Designing a Minibinder Against PaaI

The target is the bacterial aromatic compound degradation protein PaaI.

Target sequence: MTDKDLTAFIHERMPLCATLGMRAIKLAADEVVFTLDWAPGLCTSGGMIHGGTVMALADAAGGAAAFANLPEGASGTSTIESKTNFLGAVREGTVSARAKPLHVGGSTIVIETELRNDAGKLIAKVTQTQTVLRPRT

Starting binder sequence: DEELAERLLKRVKRHMKRDGLEGPPAHDTAMRIYILFTKAAKEAEKKGISDKELEKRMDKIAEKQIKKFKQ

Structure prediction before any mutation:
């Protein structure tokens, strides 16, 4: 069976995305867009999407965005730091994470991710610093 | 857009399958090829490059990346 959609392509390569039910909407060097639907298993006891779920969605989109911006000769990225500001609750619907490169250097990539609800309201903002990994030989 | 992504992904998978590179060791290479295809498609739209010429460019990209992987 041939995998035909971007979501399945990402699930195969980023298994946590499959585990949490993320969908891949866009995967490009200038922007990565992943989404996650509200579900009871992703929530706090109060019925809002857990902060850890929000952080996982942003980390996945931001990690993919860093990978998409790797310079020639690099083998991968590793996250050095990730900071999340939580700005709103999500009690239903879909969260989108839009990750964009803020800085692309030979050793360091910084990604900024905006997370929004269905109404377009900013519910979180994440900045990630990724180191560029290179093969030893 | 979803239709473009499906076209590009199908072409990535065709190249990987042709060389027997469908397993985990080649996952990063496949992702890299997909990213480079999106860049080529964006440039083609901006410059008015035909679909036939875009496909030629994409095939060269895939062949180069697979060659690097095998080395």
């Amino acid at each position: 069976m041939t995998d035909k959609d971007l979501t399945a392509f990402i699930h195969e390569r980023m298994p946590l995305c499959a585990t949490l039910g993320m969908r891949a909407i866009k995967l490009a060097a200038d922007e990565v867009v992943f989404t996650l639907d509200w579900a009871p298993g992703l929530c706090t006891s109060g019925g809002m999407i857990h902060g850890g779920t929000v952080m996982a969605l942003a980390d996945a989109a931001g990690g993919a965005a860093a990978f998409a911006n790797l310079p020639e000769g690099a083998s991968g990225t590793s996250t050095i730091e990730s900071k999340t500001n939580f700005l709103g609750a999500v009690r239903e619907g879909t969260v989108s994470a839009r990750a964009k490169p803020l800085h692309v250097g030979g050793s360091t990539i910084v990604i900024e991710t905006e997370l929004r609800n269905d109404a377009g309201k900013l519910i979180a903002k994440v900045t990630q610093t990724q180191t560029v990994l290179r093969p030893r030989t | 857009d979803e239709e473009l992504a499906e076209r590009l992904l199908k072409r990535v998978k065709r190249h990987m399958k042709r060389d027997g590179l469908e397993g985990p060791p080649a996952h990063d290479t496949a992702m890299r090829i997909y990213i480079l295809f999106t860049k080529a498609a964006k440039e083609a739209e901006k410059k008015g490059i035909s679909d036939k010429e875009l496909e030629k460019r994409m095939d060269k990209i895939a062949e180069k990346q697979i060659k690097k992987f095998k080395q």

Every structure and effect described here is a computed prediction, not a measurement.

1. Problem: Binder Met31, in helix 2, rests against target Phe9, Leu27, Ala64 and Phe67. What does Met31Tyr do? Solution: Predicted affinity is higher, and this becomes the current lead. Tyr31 hydrogen bonds to the backbone of target Ala64, and binder Asp28 gains a salt bridge to target Arg13. Tyrosine probably suits this mostly nonpolar patch because its ring covers the surface while its hydroxyl reaches the backbone.

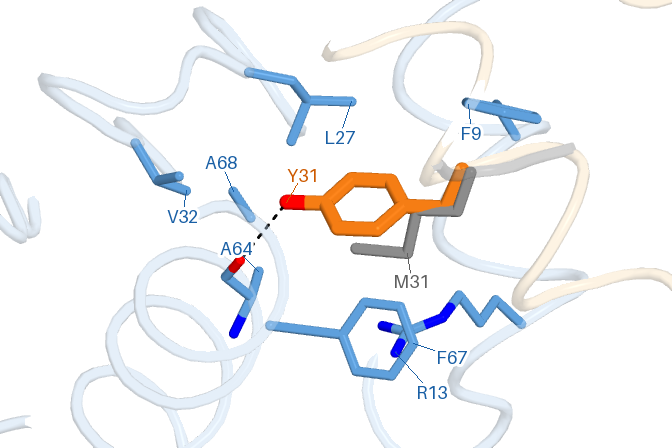
Met31Tyr near target Phe9, Ala64 and Phe67, with the old side chain gray, the new one orange and target residues blue. Only one of the repeated predictions is pictured each time, with dashes for its possible hydrogen bonds; the text goes by what most predictions agree on, which may be fewer bonds.

2. Problem: Binder Leu9, in helix 1, touches target Asp5, Leu6 and Phe9, while Asp28, in helix 2, pairs with target Arg13 and contacts Phe67. How does Leu9Met + Asp28Asn fare? Solution: The pair is predicted to be tolerated, without displacing the lead. Methionine keeps the same partners and asparagine hydrogen bonds to Arg13, suggesting that a neutral bond can replace the salt bridge.

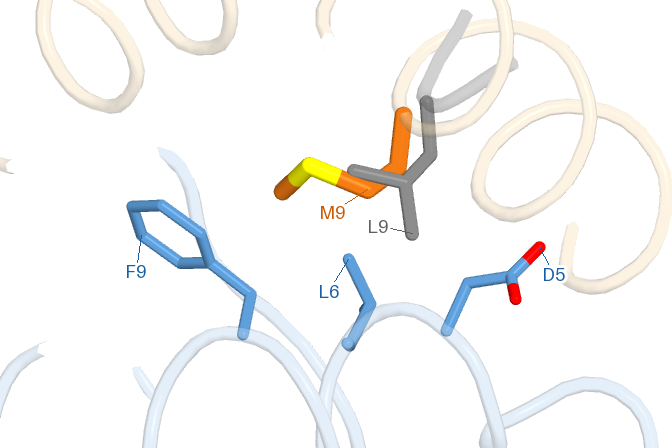
Leu9Met beside target Asp5, Leu6 and Phe9.

3. Problem: In binder helix 2, His27 touches target Arg13 and bonds to the Glu12 backbone, while Tyr34 lies against target Leu6, Phe9 and Leu27. What follows from His27Glu + Tyr34Trp? Solution: Predicted affinity is far lower, and the binder cannot be placed reliably. Glutamate might repel Glu12, or tryptophan might be too bulky.

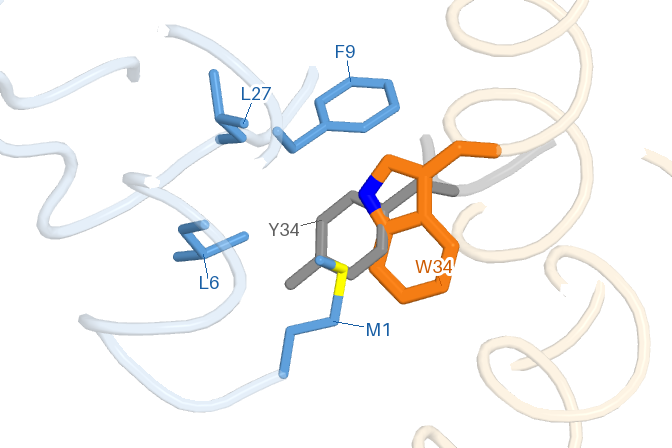
Tyr34Trp with target Met1, Leu6, Phe9 and Leu27.

4. Problem: Binder Asp28 pairs with target Arg13, Tyr34 covers nonpolar residues, and neighbouring Ile35 meets target Leu27, Ala28 and Ala68. What about Asp28Glu + Tyr34Arg + Ile35Leu? Solution: The variant is predicted to bind far worse. No dependable arrangement emerges; charged arginine on a nonpolar surface is one plausible cause.

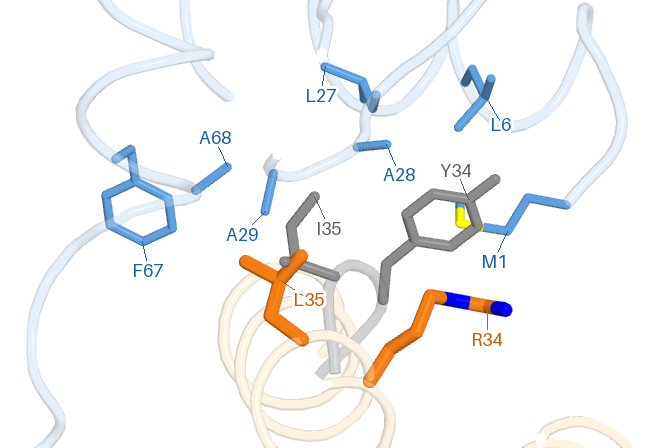
Ile35Leu + Tyr34Arg near target Leu6, Leu27, Ala28 and Ala68.

5. Problem: Binder Glu6, in helix 1, sits near the similarly charged target Asp5. Binder His27 and Tyr34 have the contacts given in round 3. How does Glu6Arg + His27Val + Tyr34Val compare? Solution: The modelled interaction gets much weaker, leaving the binder's position uncertain. Valine may cover too little surface. Rounds 3 to 5 all replace Tyr34, which suggests it matters, though none isolates it.

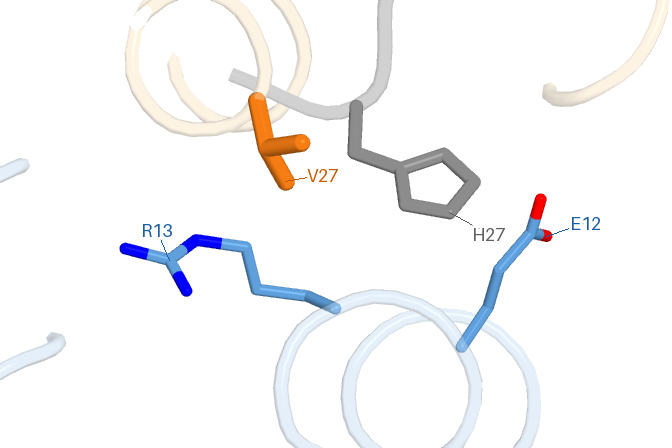
His27Val beside target Glu12 and Arg13.

6. Problem: Binder Arg32, in helix 2, grazes target Phe67 and Leu70, while binder Leu9 and Asp28 sit as in round 2. What does Leu9Met + Asp28His + Arg32Glu do? Solution: It is predicted to be severely damaging. The binder shifts: Met9 keeps its partners and Glu32 meets target Phe67, but His28 hardly reaches target Arg13 and His27 loses it. Loosening around Arg13 may be responsible.

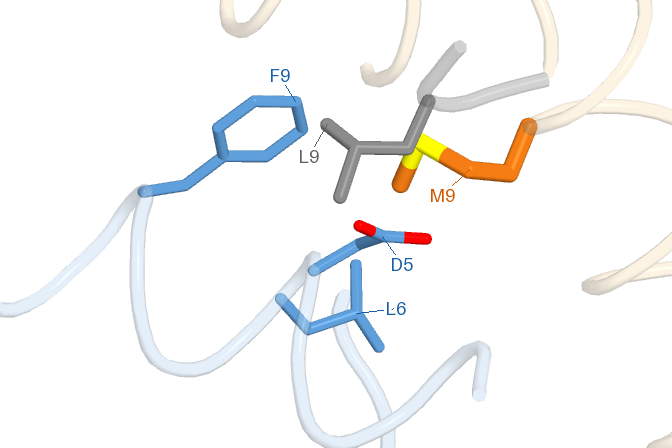
Leu9Met with target Asp5, Leu6 and Phe9.

7. Problem: Binder His27 contacts target Glu12 and Arg13, and Thr38, further along helix 2, only brushes target Leu27 and Ala28. What happens with His27Leu + Thr38Gln? Solution: The modelled interaction gets stronger, and both substitutions join the current lead. Leucine gives up the Glu12 hydrogen bond but still lies against both residues. Binder Gln38 and Tyr34 now bond to the target Leu27 backbone, although binder Lys42 loses its salt bridge to target Asp30. Glutamine's longer reach may help, but the two effects cannot be separated.

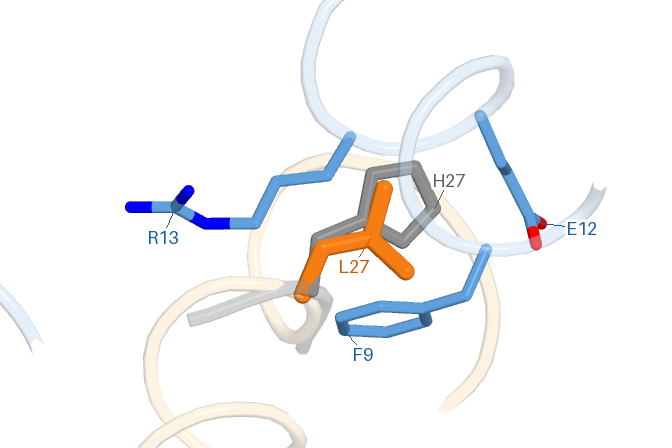
His27Leu near target Phe9, Glu12 and Arg13.

8. Problem: Binder Asp28 pairs with target Arg13, while binder Tyr31 and Arg32 bond to the backbones of target Ala64 and Ala74, respectively. How does Asp28Met + Tyr31Asp + Arg32Gln fare? Solution: Predicted affinity is much lower, with no trustworthy placement. Replacing a ring with a small acid in a nonpolar patch is probably costly, and the other substitutions may contribute.

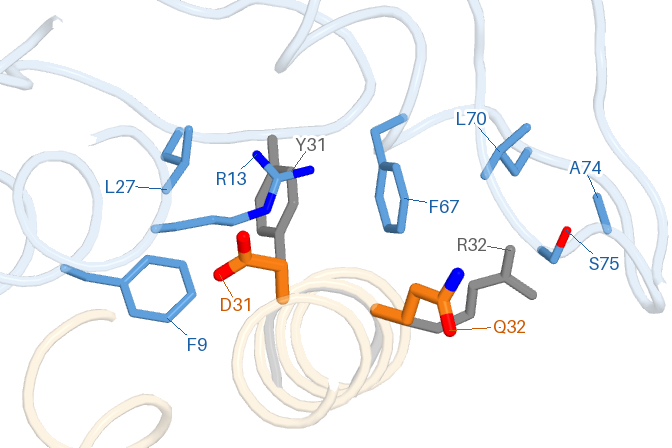
Tyr31Asp + Arg32Gln, overlaid on the earlier design's pose, near target Phe9, Phe67, Leu70 and Ala74.

9. Problem: In binder helix 1, Glu2 bonds to target Thr2 and Ala5 has no lasting contact. Binder Arg32 engages target Leu70 and Ala74. What about Glu2Leu + Ala5Trp + Arg32Leu? Solution: This variant is predicted to bind worse. Binder Leu2 meets target Met1, Trp5 finds no steady partner, and Leu32 merely skims target Phe67. Leucine side chains cannot replace the lost hydrogen bonds, which may explain the decline.

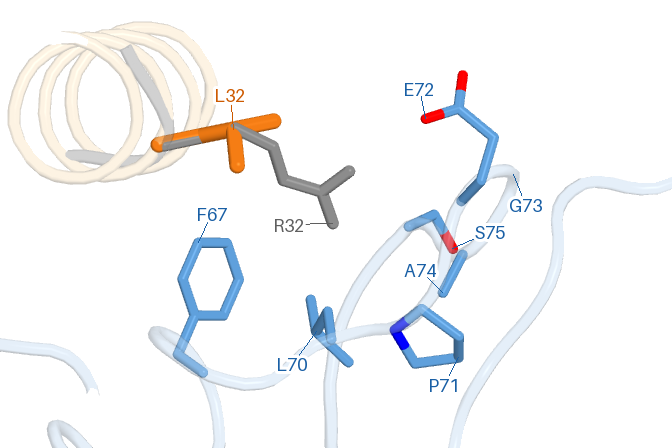
Arg32Leu near target Phe67, Leu70 and Ala74.

10. Problem: Binder Leu27 lies against target Glu12 and Arg13, and binder Tyr31 bonds to target Ala64. What does Leu27Tyr + Tyr31Met do? Solution: The modelled interaction gets far weaker. Both positions keep their neighbours, but binder positions 31, 34 and 38 lose their hydrogen bonds to the target backbone. Packing alone appears not to compensate.

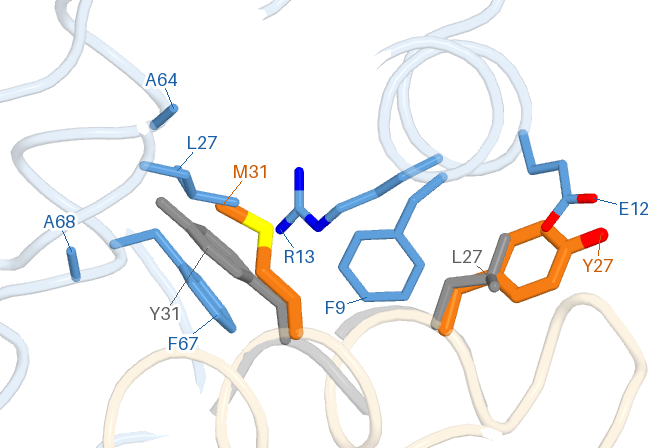
Tyr31Met + Leu27Tyr with target Phe9, Glu12, Arg13 and Ala64.

11. Problem: Binder Asp28 pairs with target Arg13, while Gln65, in binder helix 3, has no steady partner. How does Asp28Ser + Gln65Arg compare? Solution: Predicted affinity is lower. Ser28 hydrogen bonds to Arg13 and Arg65 forms a salt bridge with target Glu72, but binder Tyr34 loses its backbone bond. Since neutral asparagine is tolerated in round 2, serine's shortness may matter more than its lack of charge, though Arg65 could share the blame.

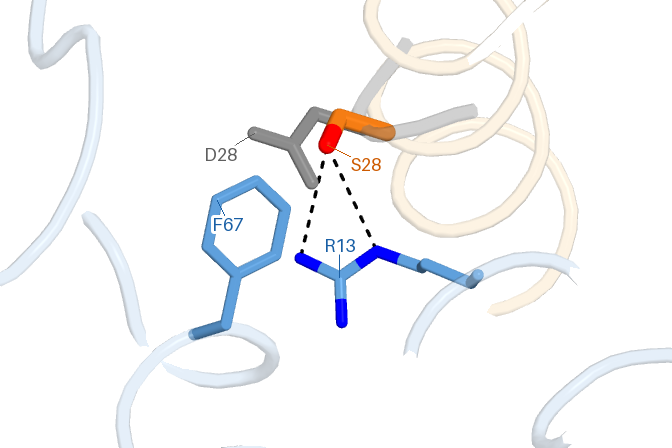
Asp28Ser beside target Arg13 and Phe67.

12. Problem: Binder Arg18, in helix 1, makes no lasting target contact, while binder Tyr31 bonds to target Ala64. What follows from Arg18Lys + Tyr31Met? Solution: The pair is predicted to be damaging. Lys18 also lacks a partner, and Met31 keeps the packing without the bond. As in round 1, this points to the tyrosine hydroxyl.

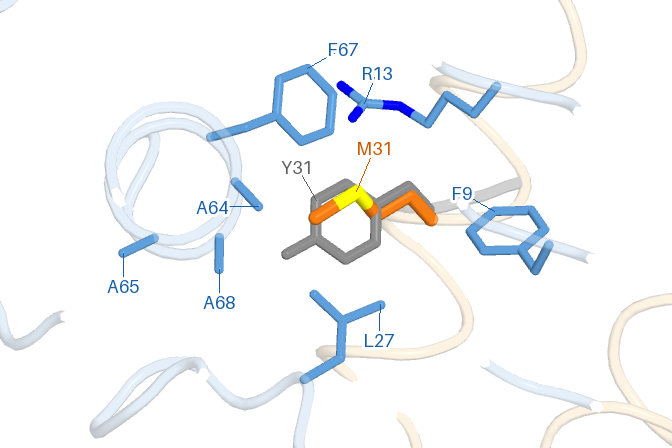
Tyr31Met among target Phe9, Leu27, Ala64 and Phe67.

13. Problem: Binder Ala30, in helix 2, touches target Phe9. What does Ala30Phe do? Solution: Predicted affinity is about the same, and the lead stands. Binder Phe30 and Leu27 both meet Phe9 while binder Leu9 leaves it, so the larger ring may simply redistribute contact.

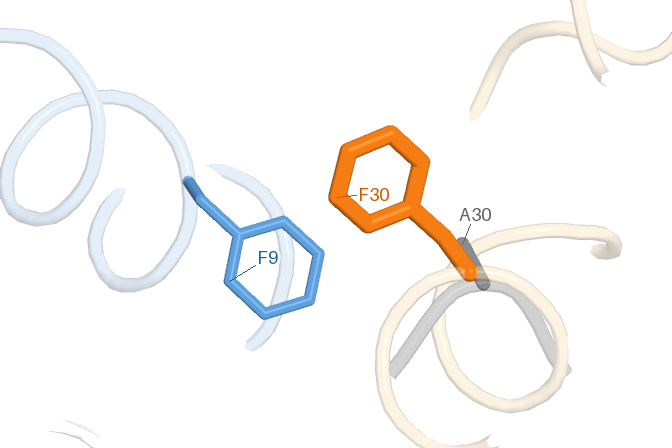
Ala30Phe beside target Phe9.

14. Problem: Binder Gln65 has no steady contact with the target. What about Gln65Lys? Solution: The modelled interaction is essentially unchanged, so the substitution is not kept. Lys65 forms a salt bridge with target Glu72, perhaps worth little because water competes for both charges.

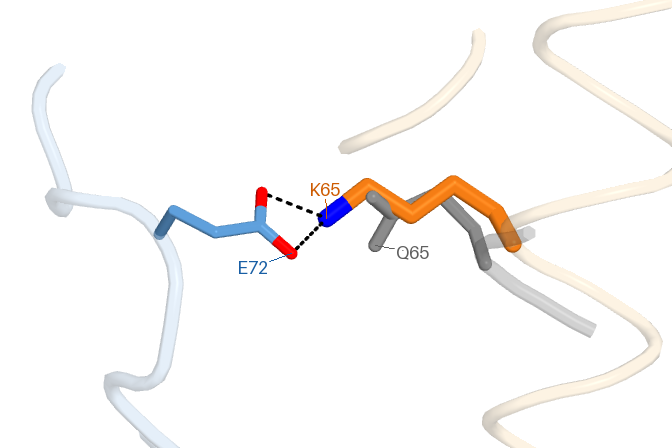
Gln65Lys beside target Glu72.

15. Problem: Binder Pro25, in helix 2, and Gln65 lack steady partners, while Ala30 touches target Phe9. How does Pro25Ala + Ala30Phe + Gln65Lys fare? Solution: It is predicted to bind about equally well, leaving the lead in place. The Phe9 and Glu72 contacts recur, binder Ala25 stays unengaged, and binder Lys13 pairs with target Asp5. Again, extra salt bridges seem to add little.

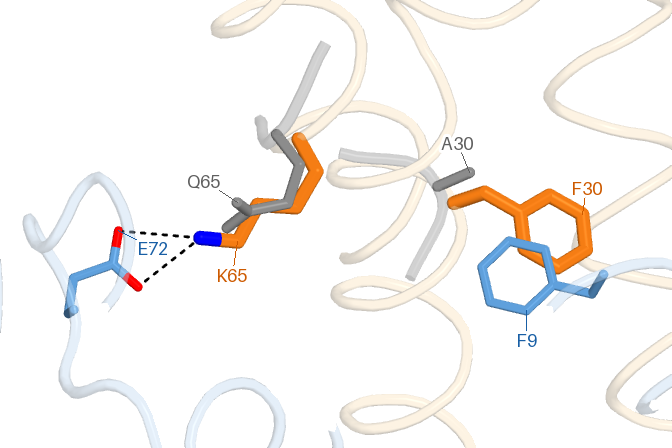
Ala30Phe + Gln65Lys with target Phe9 and Glu72.

16. Problem: In binder helix 2, Asp28 pairs with target Arg13, Gln38 bonds to target Leu27, and Lys39 grazes target Ala29 and Ala68. What happens with Asp28Ala + Gln38Met + Lys39Ala? Solution: Predicted affinity is far lower, and the complex has no reliable geometry. Removing the polar groups at positions 28 and 38 is a plausible cause.

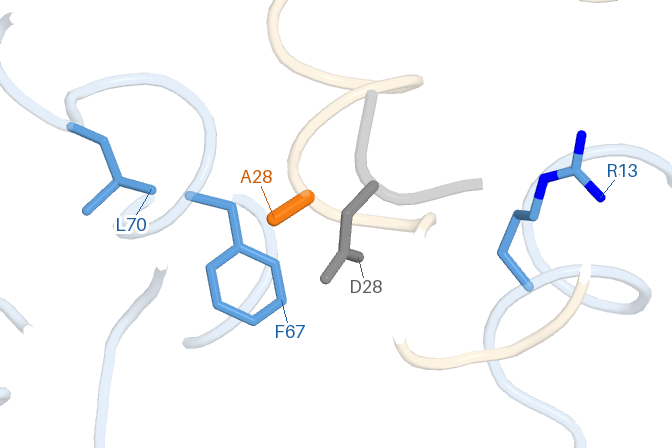
Asp28Ala near target Arg13, Phe67 and Leu70.

17. Problem: Binder Asp1, in the opening loop, and Phe69, in helix 3, have no lasting target contacts, while Ala30 touches target Phe9. What does Asp1Gly + Ala30Phe + Phe69Leu do? Solution: The combination is predicted to be advantageous and becomes the current lead. Phe30 rests on Phe9, and binder Gly1 and Leu69 remain unengaged. Binder Leu9 and Tyr34 gain target Met1, with Leu9 leaving target Asp5 and Leu6. Ala30Phe alone is neutral, and the contacts do not clearly explain the gain.

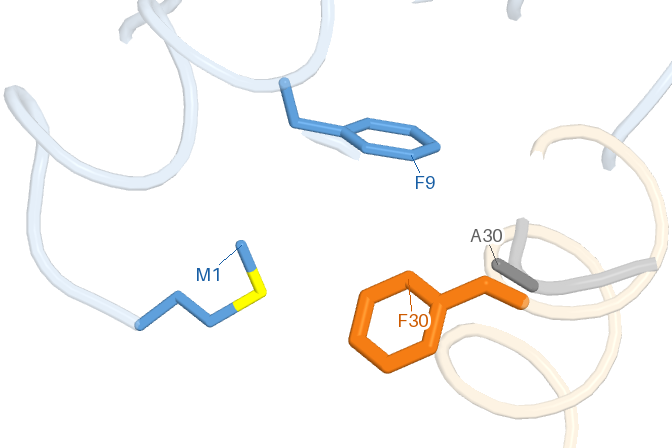
Ala30Phe with target Met1 and Phe9.

The best design overall carries Met31Tyr from round 1, His27Leu + Thr38Gln from round 7, and Asp1Gly + Ala30Phe + Phe69Leu from round 17. It is predicted to bind far better than the start, with a confidently modelled interface.

Final binder sequence: GEELAERLLKRVKRHMKRDGLEGPPALDTFYRIYILFQKAAKEAEKKGISDKELEKRMDKIAEKQIKKLKQ

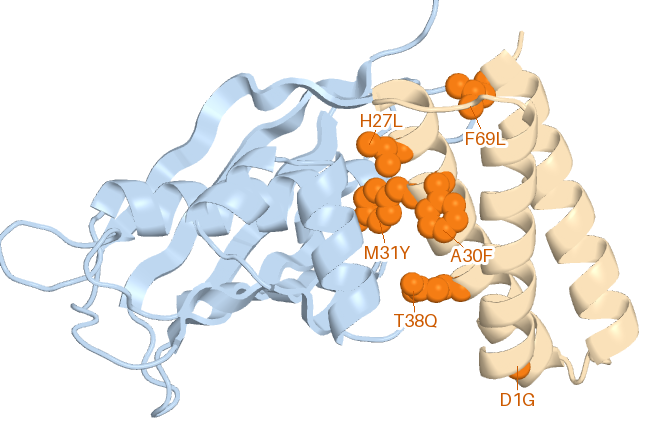
The final complex, with the target pale blue, the binder pale orange and side chains that differ from the start as orange spheres.

Against PaaI, the predictions favor a binder whose helix 2 covers the nonpolar surface around target Phe9, Leu27 and Phe67 while hydrogen bonding to nearby backbone. The best-supported choice is binder Tyr31, which bonds to target Ala64. Combined substitutions suggest keeping binder Tyr34 for packing, Leu27 against target Glu12 and Arg13, Gln38 to reach the target Leu27 backbone, and aspartate or asparagine at 28 to engage target Arg13. Binder Arg32 and Ile35 complete this face, though neither is tested alone, and position 30 accepts alanine or phenylalanine.

The predictions disfavor losing the tyrosine at 31, as well as combinations that put charges on the nonpolar patch, replace Tyr34, or strip polar groups from positions 28, 32 and 38. An added salt bridge from binder position 65 to target Glu72 brings no predicted benefit.